Mutating a nanobody against a DUF1844 protein

The starting design was a 122-residue nanobody modelled against a DUF1844 domain-containing protein from the Bacteroidota/Chlorobiota group. All structures and binding effects here were computed, not measured.

Target sequence: MEKVNELFKSLVYSFHFQTMMNLGKIKNPVSDKIEKDLNAAEMSIDILEMLKTKTAGNLDESEVRFLDAVLTEVRMNYASEKSKPEEITDSGKEEEKNT

Starting nanobody: QVQLVESGGGLVQAGASLRLSCAASGSTDGMHIQAMGWYRQAPGKQRELVAAILVFPEIINYADSVKGRFTISRDRAKNMVYLQMNSLKPEDTAVYYCNFIFYGSDELRESWGQGTQVTVSS

Co-folded model of the target and the binder:
Amino acid sequence: MEKVNELFKSLVYSFHFQTMMNLGKIKNPVSDKIEKDLNAAEMSIDILEMLKTKTAGNLDESEVRFLDAVLTEVRMNYASEKSKPEEITDSGKEEEKNT
Amino acid sequence: QVQLVESGGGLVQAGASLRLSCAASGSTDGMHIQAMGWYRQAPGKQRELVAAILVFPEIINYADSVKGRFTISRDRAKNMVYLQMNSLKPEDTAVYYCNFIFYGSDELRESWGQGTQVTVSS
């Protein structure tokens, strides 16, 4: 049914959005801040991977391409952010600036 | 493109209530709503967040100055967001804007209303 398909797309977009938010690419609309949480981003990606597995054989061709495109993008962005040098300072710890 | 129209503002006395409404219309172009909220801007001040809803998982946040007095809610079927404002104070005087955040096709879009004036007299 078309309503079921729209709910699926909405769910996928929600985890796509949450991943990008937790990678620091999108401002968190309820905190009004840019925040990184790589563990939360990874969890959102794991959920998208689970959706791919659980929906196998139940998606039409355009839905398969959509989910695969989202997964490709979130994996690439996560890998890029994870490969960046770890930042030593929190914004509140300015006293230890061992430059 | 999505257009937002606020309504429900006005001039009231301190202690009164108002309910703001925001209606979204137009084409989302296949994008999906992720968040909606209310901001306000008093004369000479920067725009500030009043209340926001993250759609999924549902998380609601309020500015400290309005907690316990204001309630944000939505109507999913009608693409509406509301702000119930109780126990209004002169400090709540501002132009109130609704904001919708949409996401899709690697694109984030924010839509803002034109604003509705709320004036609270002492």

Numbering is sequential along each chain, without antibody conventions. The nanobody lay across a target helix and the following loop. In CDR1, His32 and Gln34 rested on the helix and Ala35 on the loop. CDR2 reached the helix through Phe56 and the loop through Ala52 and Asn61. In CDR3, Ile101, Tyr103 and Leu108 together covered target His16, Phe17, Ile26 and Pro29. Mutations below are all in the nanobody.

1. Adding alanine 35 to tyrosine and alanine 52 to isoleucine made essentially no difference to predicted binding. Tyr35 kept target Pro29 and reached Phe17, but Ile52 only grazed Val30, and binder Asn61 lost its hydrogen bond. Gains and losses may have cancelled, and the starting design remained the running best.

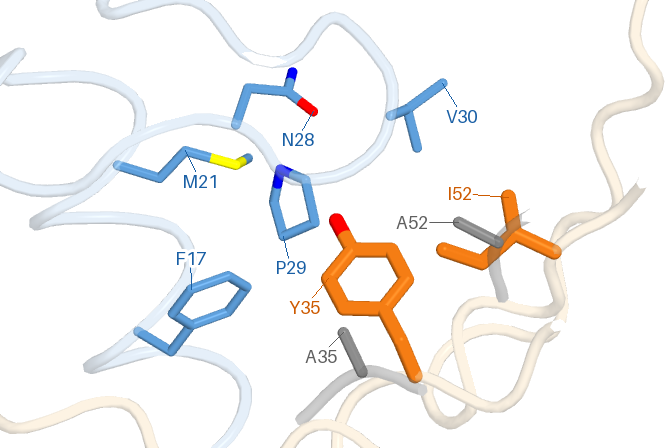
Tyr35 and Ile52 near target Phe17, Pro29 and Val30, with old side chains gray, new ones orange and target residues blue. These views use one predicted model apiece and draw its polar contacts as dashes; the text goes by what most predictions agree on, which may be fewer bonds.

2. Swapped into the running best, asparagine 61 to leucine and isoleucine 101 to leucine severely impaired predicted binding. No reliable pose emerged. Leucine could not supply Asn61's side-chain hydrogen bond to the target Val30 backbone, and it branches differently from Ile101, which had touched Phe17 and Pro29. Either could have mattered.

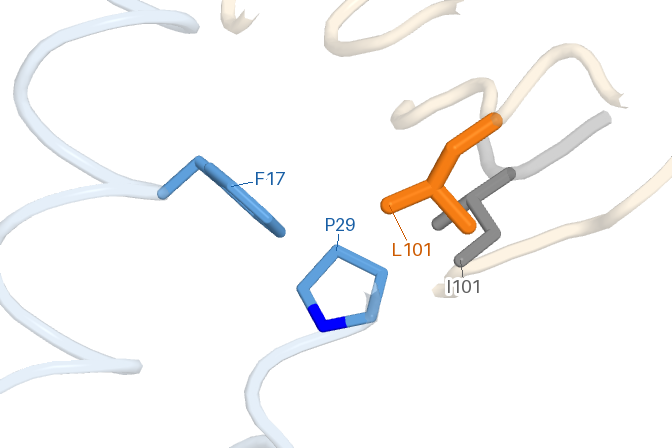
Isoleucine 101 to leucine, with target Phe17 and Pro29.

3. Alanine 35 to tyrosine with phenylalanine 56 to serine shifted predicted binding very unfavorably and left the placement uncertain. Tyr35 had been tolerated in variant 1, so suspicion fell on Ser56, too small to replace a ring lying against target Leu11, Ser14 and Phe15.

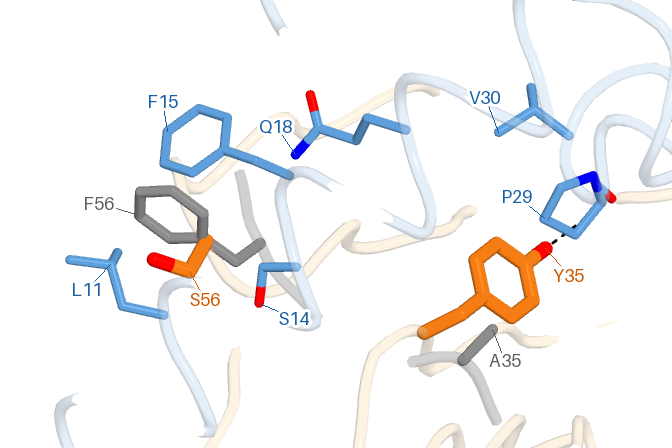
Ser56 and Tyr35, with target Leu11, Phe15 and Pro29.

4. For isoleucine 53 to proline, asparagine 61 to leucine and leucine 108 to tyrosine, the prediction was strongly unfavorable, without a dependable pose. Ile53 had hardly touched target Val30, but proline could have distorted CDR2. Tyr108 also added bulk where leucine had met target Ile26.

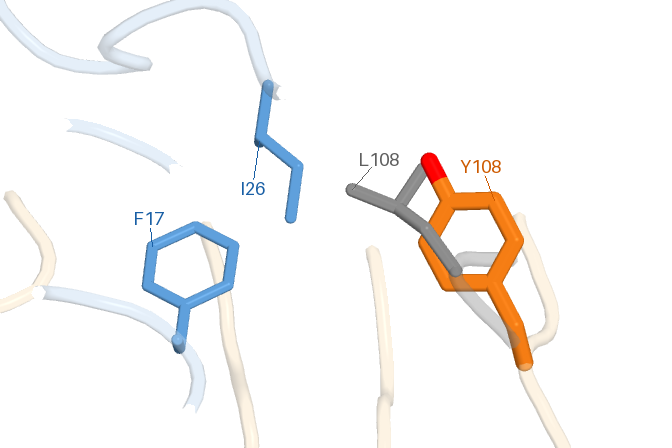
Tyr108 overlaid on the earlier pose, with target Phe17 and Ile26.

5. The mutant carrying phenylalanine 56 to tyrosine, asparagine 61 to serine and aspartate 106 to arginine showed diminished predicted binding. Tyr56 and Ser61 kept their predecessors' contacts, and Arg106 removed a like-charge pairing with target Glu73 without finding a partner. The contacts did not explain the decline.

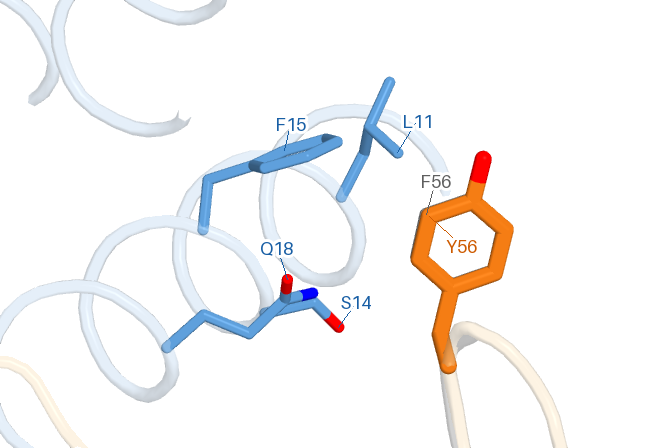
Phenylalanine 56 to tyrosine, with target Leu11, Ser14, Phe15 and Gln18.

6. Adding glutamine 34 to leucine, asparagine 61 to glycine and aspartate 106 to serine made predicted binding tighter. Leu34 spanned target Tyr13 as well as Phe17, a plausible match of aliphatic side chain and aromatic surface. Ser106 removed the charge near target Glu73, and binder His32 gained a hydrogen bond to Glu6. Gly61 gave up the bond to Val30, so that bond appeared dispensable. All three were carried forward.

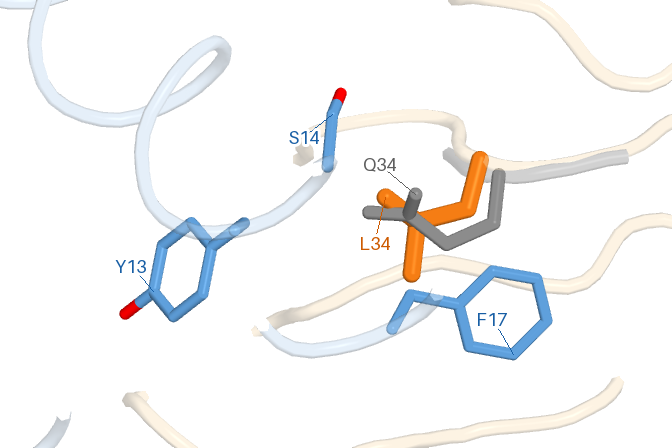
Glutamine 34 to leucine, with target Tyr13, Ser14 and Phe17.

7. Swapping in leucine 54 to glycine, isoleucine 59 to leucine and leucine 108 to phenylalanine greatly impaired predicted binding, and no convincing complex formed. Glycine removed the side chain covering target Phe17 and Met21, a likely cost. The other mutations reshaped residues that had touched Val30, Phe17 and Ile26.

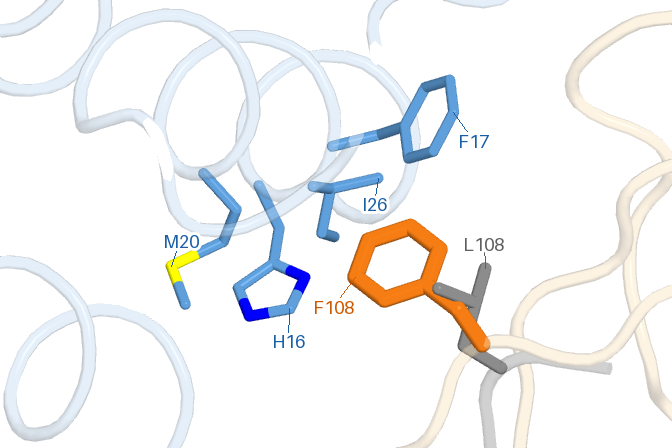
Phe108 overlaid on the earlier pose, with target Phe17, Met20 and Ile26.

8. Phenylalanine 56 to glutamate, isoleucine 60 to leucine and isoleucine 101 to proline, placed in the running best, shifted predicted binding sharply downward. The pose was unresolved. A charge would suit target Leu11 and Phe15 poorly, and proline could have disrupted the backbone at the start of CDR3. Ile60 had only brushed Val30.

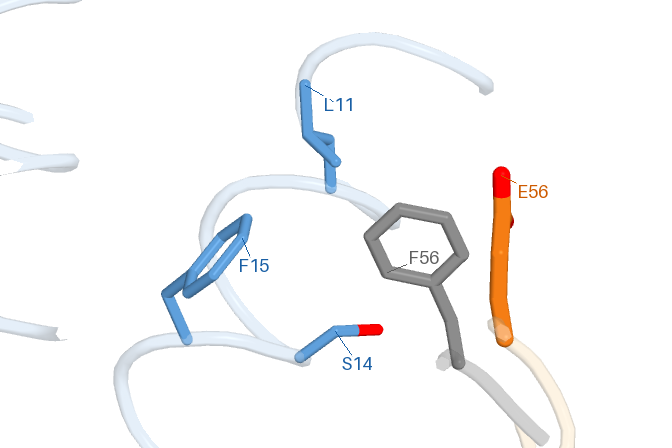
Glu56 overlaid on the earlier pose, with target Leu11, Ser14 and Phe15.

9. Alanine 52 to phenylalanine, leucine 54 to methionine and serine 106 to tyrosine were computed to be highly unfavorable, with no trustworthy pose. Ala52 had sat against target Val30, where a ring may not have fitted. Changes beside target Met21 and Tyr13 could also have contributed.

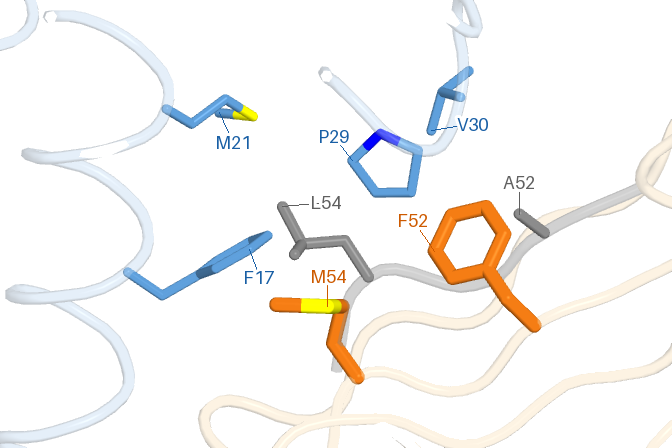
Met54 and Phe52, with target Phe17, Met21 and Val30.

10. With tyrosine 103 to histidine and serine 106 to aspartate, predicted binding was enhanced. The smaller His103 ring stayed on target Tyr13 but lost the contact and hydrogen bond with His16, while the restored Asp106 had no lasting partner. These contacts did not account for the gain. Both mutations joined the running best.

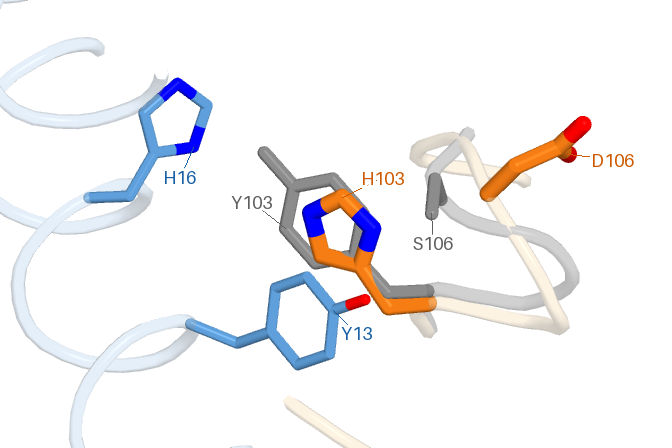
His103 and Asp106, with target Tyr13 and His16.

11. Adding leucine 34 to lysine, isoleucine 59 to glutamate and leucine 108 to proline made predicted binding much weaker. Yet all three retained their contacts, and Lys34 added hydrogen bonds to target Ser14 and the Ser10 backbone. Charges against Phe17 and Val30, or backbone strain from proline, may have outweighed those bonds.

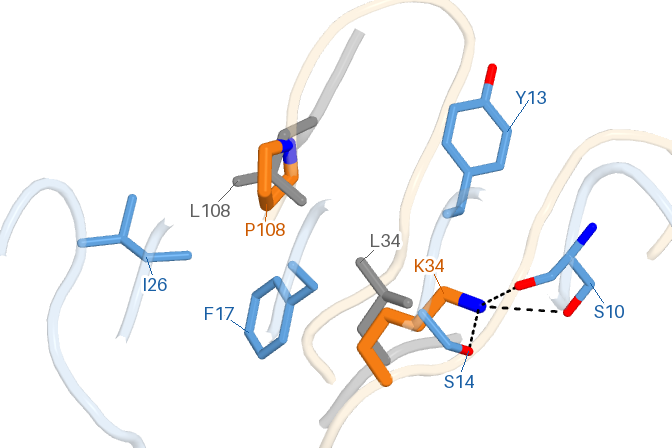
Lys34 and Pro108, with target Ser10, Ser14, Phe17 and Ile26.

12. Swapped in together, leucine 34 to isoleucine, phenylalanine 56 to glutamine and glycine 61 to glutamine badly impaired predicted binding. No pose was credible. A polar side chain again replaced the ring on target Leu11 and Phe15, though altered branching near Tyr13 and added bulk near Val30 were also possible causes.

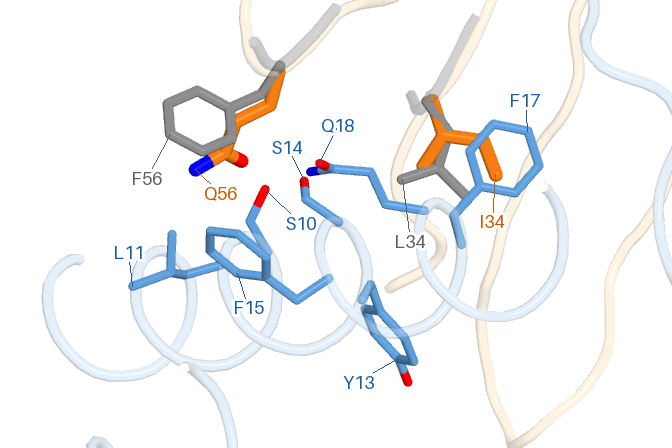
Gln56 and Ile34 overlaid on the earlier pose, with target Leu11, Tyr13, Phe15 and Phe17.

13. Alanine 52 to proline, proline 57 to lysine and isoleucine 60 to proline moved predicted binding far in the unfavorable direction, leaving no settled pose. Ala52 had contacted target Val30, while the other two had only skimmed Gln18 and Val30. Introducing two prolines and removing another probably changed CDR2's shape.

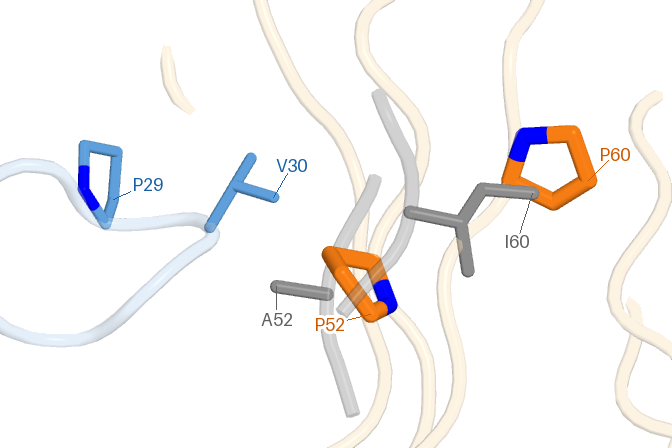
Pro52 and Pro60, with target Pro29 and Val30.

14. For leucine 54 to proline, isoleucine 59 to leucine and glycine 104 to tyrosine, the computed effect was very unfavorable. Pro54 left target Phe17 and Met21 for Val30, Leu59 nearly lost Val30, and Tyr104 found no steady partner. New hydrogen bonds elsewhere apparently could not offset the lost hydrophobic packing.

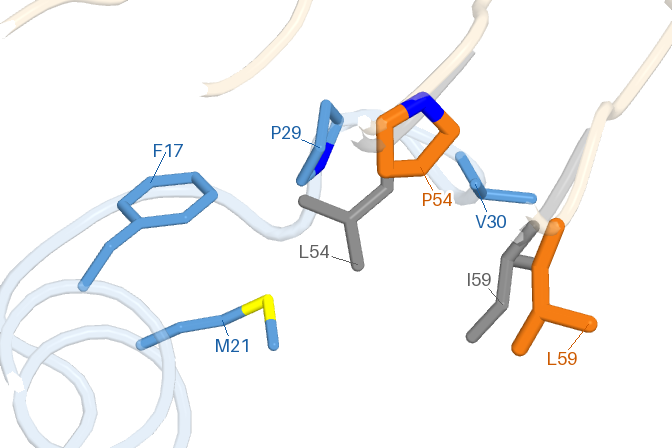
Pro54 and Leu59, with target Phe17, Met21 and Val30.

15. The mutant with alanine 52 to tyrosine and isoleucine 60 to tryptophan had greatly diminished predicted binding. Tyr52 touched target Pro29 instead of Val30, and Trp60 made no stable contact. Binder Leu54 lost Phe17 and Ile59 lost Val30, suggesting that the added bulk displaced CDR2.

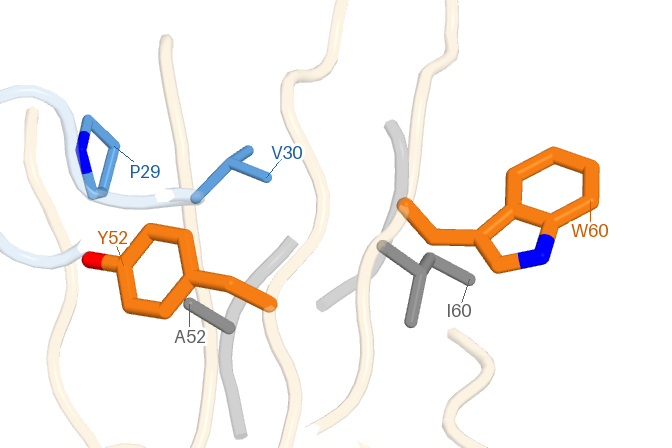
Tyr52 and Trp60, with target Pro29 and Val30.

16. Adding leucine 34 to glutamine, leucine 54 to phenylalanine and glycine 104 to leucine tightened predicted binding. Phe54 kept target Phe17 and Met21 and extended to Gln18 and Pro29, bridging helix and loop. Binder Tyr39 and Asn99 gained hydrogen bonds to Lys27. The restored Gln34 gave up Tyr13, and Leu104 had no consistent contact, so the broader ring seemed the likeliest contributor, though it was never tested alone. All three were kept.

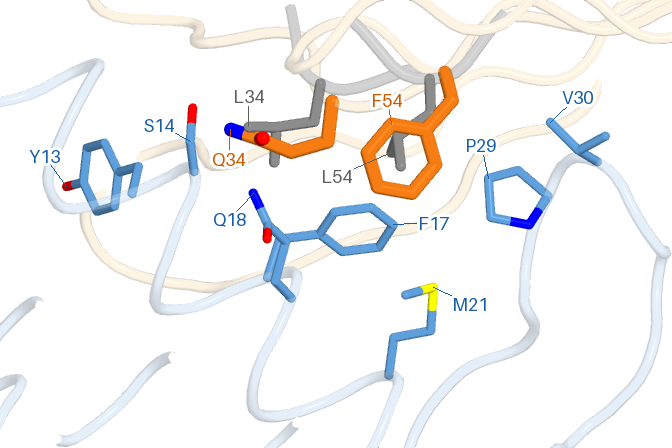
Phe54 and Gln34, with target Phe17, Gln18, Met21 and Pro29.

17. Swapped into the running best, phenylalanine 56 to leucine, leucine 108 to asparagine and glutamate 110 to aspartate heavily impaired predicted binding. The complex could not be placed reliably. Leu56 lacked the ring that had met target Leu11 and Ser14, and Asn108 put a polar group where leucine had covered His16, Phe17, Met20 and Ile26. The shorter Asp110 may also have struggled to keep the salt bridge to Lys27.

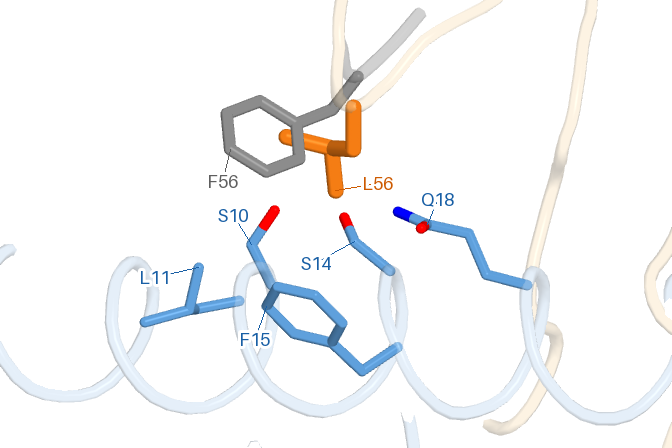
Leu56 overlaid on the earlier pose, with target Leu11, Ser14 and Phe15.

Variant 16 was the best overall, with a confidently modelled interface and far better predicted binding than the start. Its net changes were Phe54, Gly61, His103 and Leu104.

Final nanobody: QVQLVESGGGLVQAGASLRLSCAASGSTDGMHIQAMGWYRQAPGKQRELVAAIFVFPEIIGYADSVKGRFTISRDRAKNMVYLQMNSLKPEDTAVYYCNFIFHLSDELRESWGQGTQVTVSS

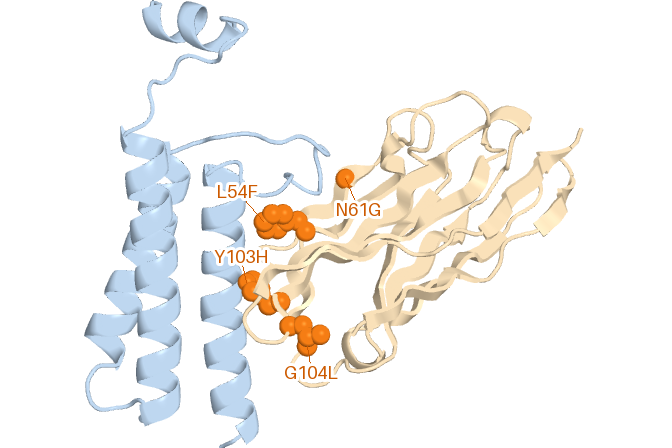
The final complex, with the target pale blue, the binder pale orange and side chains differing from the start as orange spheres.

The predictions favored hydrophobic coverage centred on target Phe17. That meant an aromatic residue at binder position 54 reaching Met21 and Pro29, aliphatic Ile101 and Leu108 toward Ile26, and Ile59 on Val30. Phe56 lay on target Leu11 and Ser14 with a backbone hydrogen bond to Gln18, and every variant replacing it fared worse, although always alongside other mutations.

Around that core, the favored model used polar partners. Binder His32 hydrogen-bonded to target Glu6, His103 to His16 and Asp106 to Tyr13. Target Lys27 was held by binder Tyr39, Asn99 and Glu110, with Tyr39 also bonding to Asp32.

The predictions leaned toward small residues at binder positions 52 and 61, and against large rings at 52 and 60, new prolines in the binding loops, and charged or polar replacements for the hydrophobic contact residues. Extra hydrogen bonds did not by themselves ensure better predicted binding.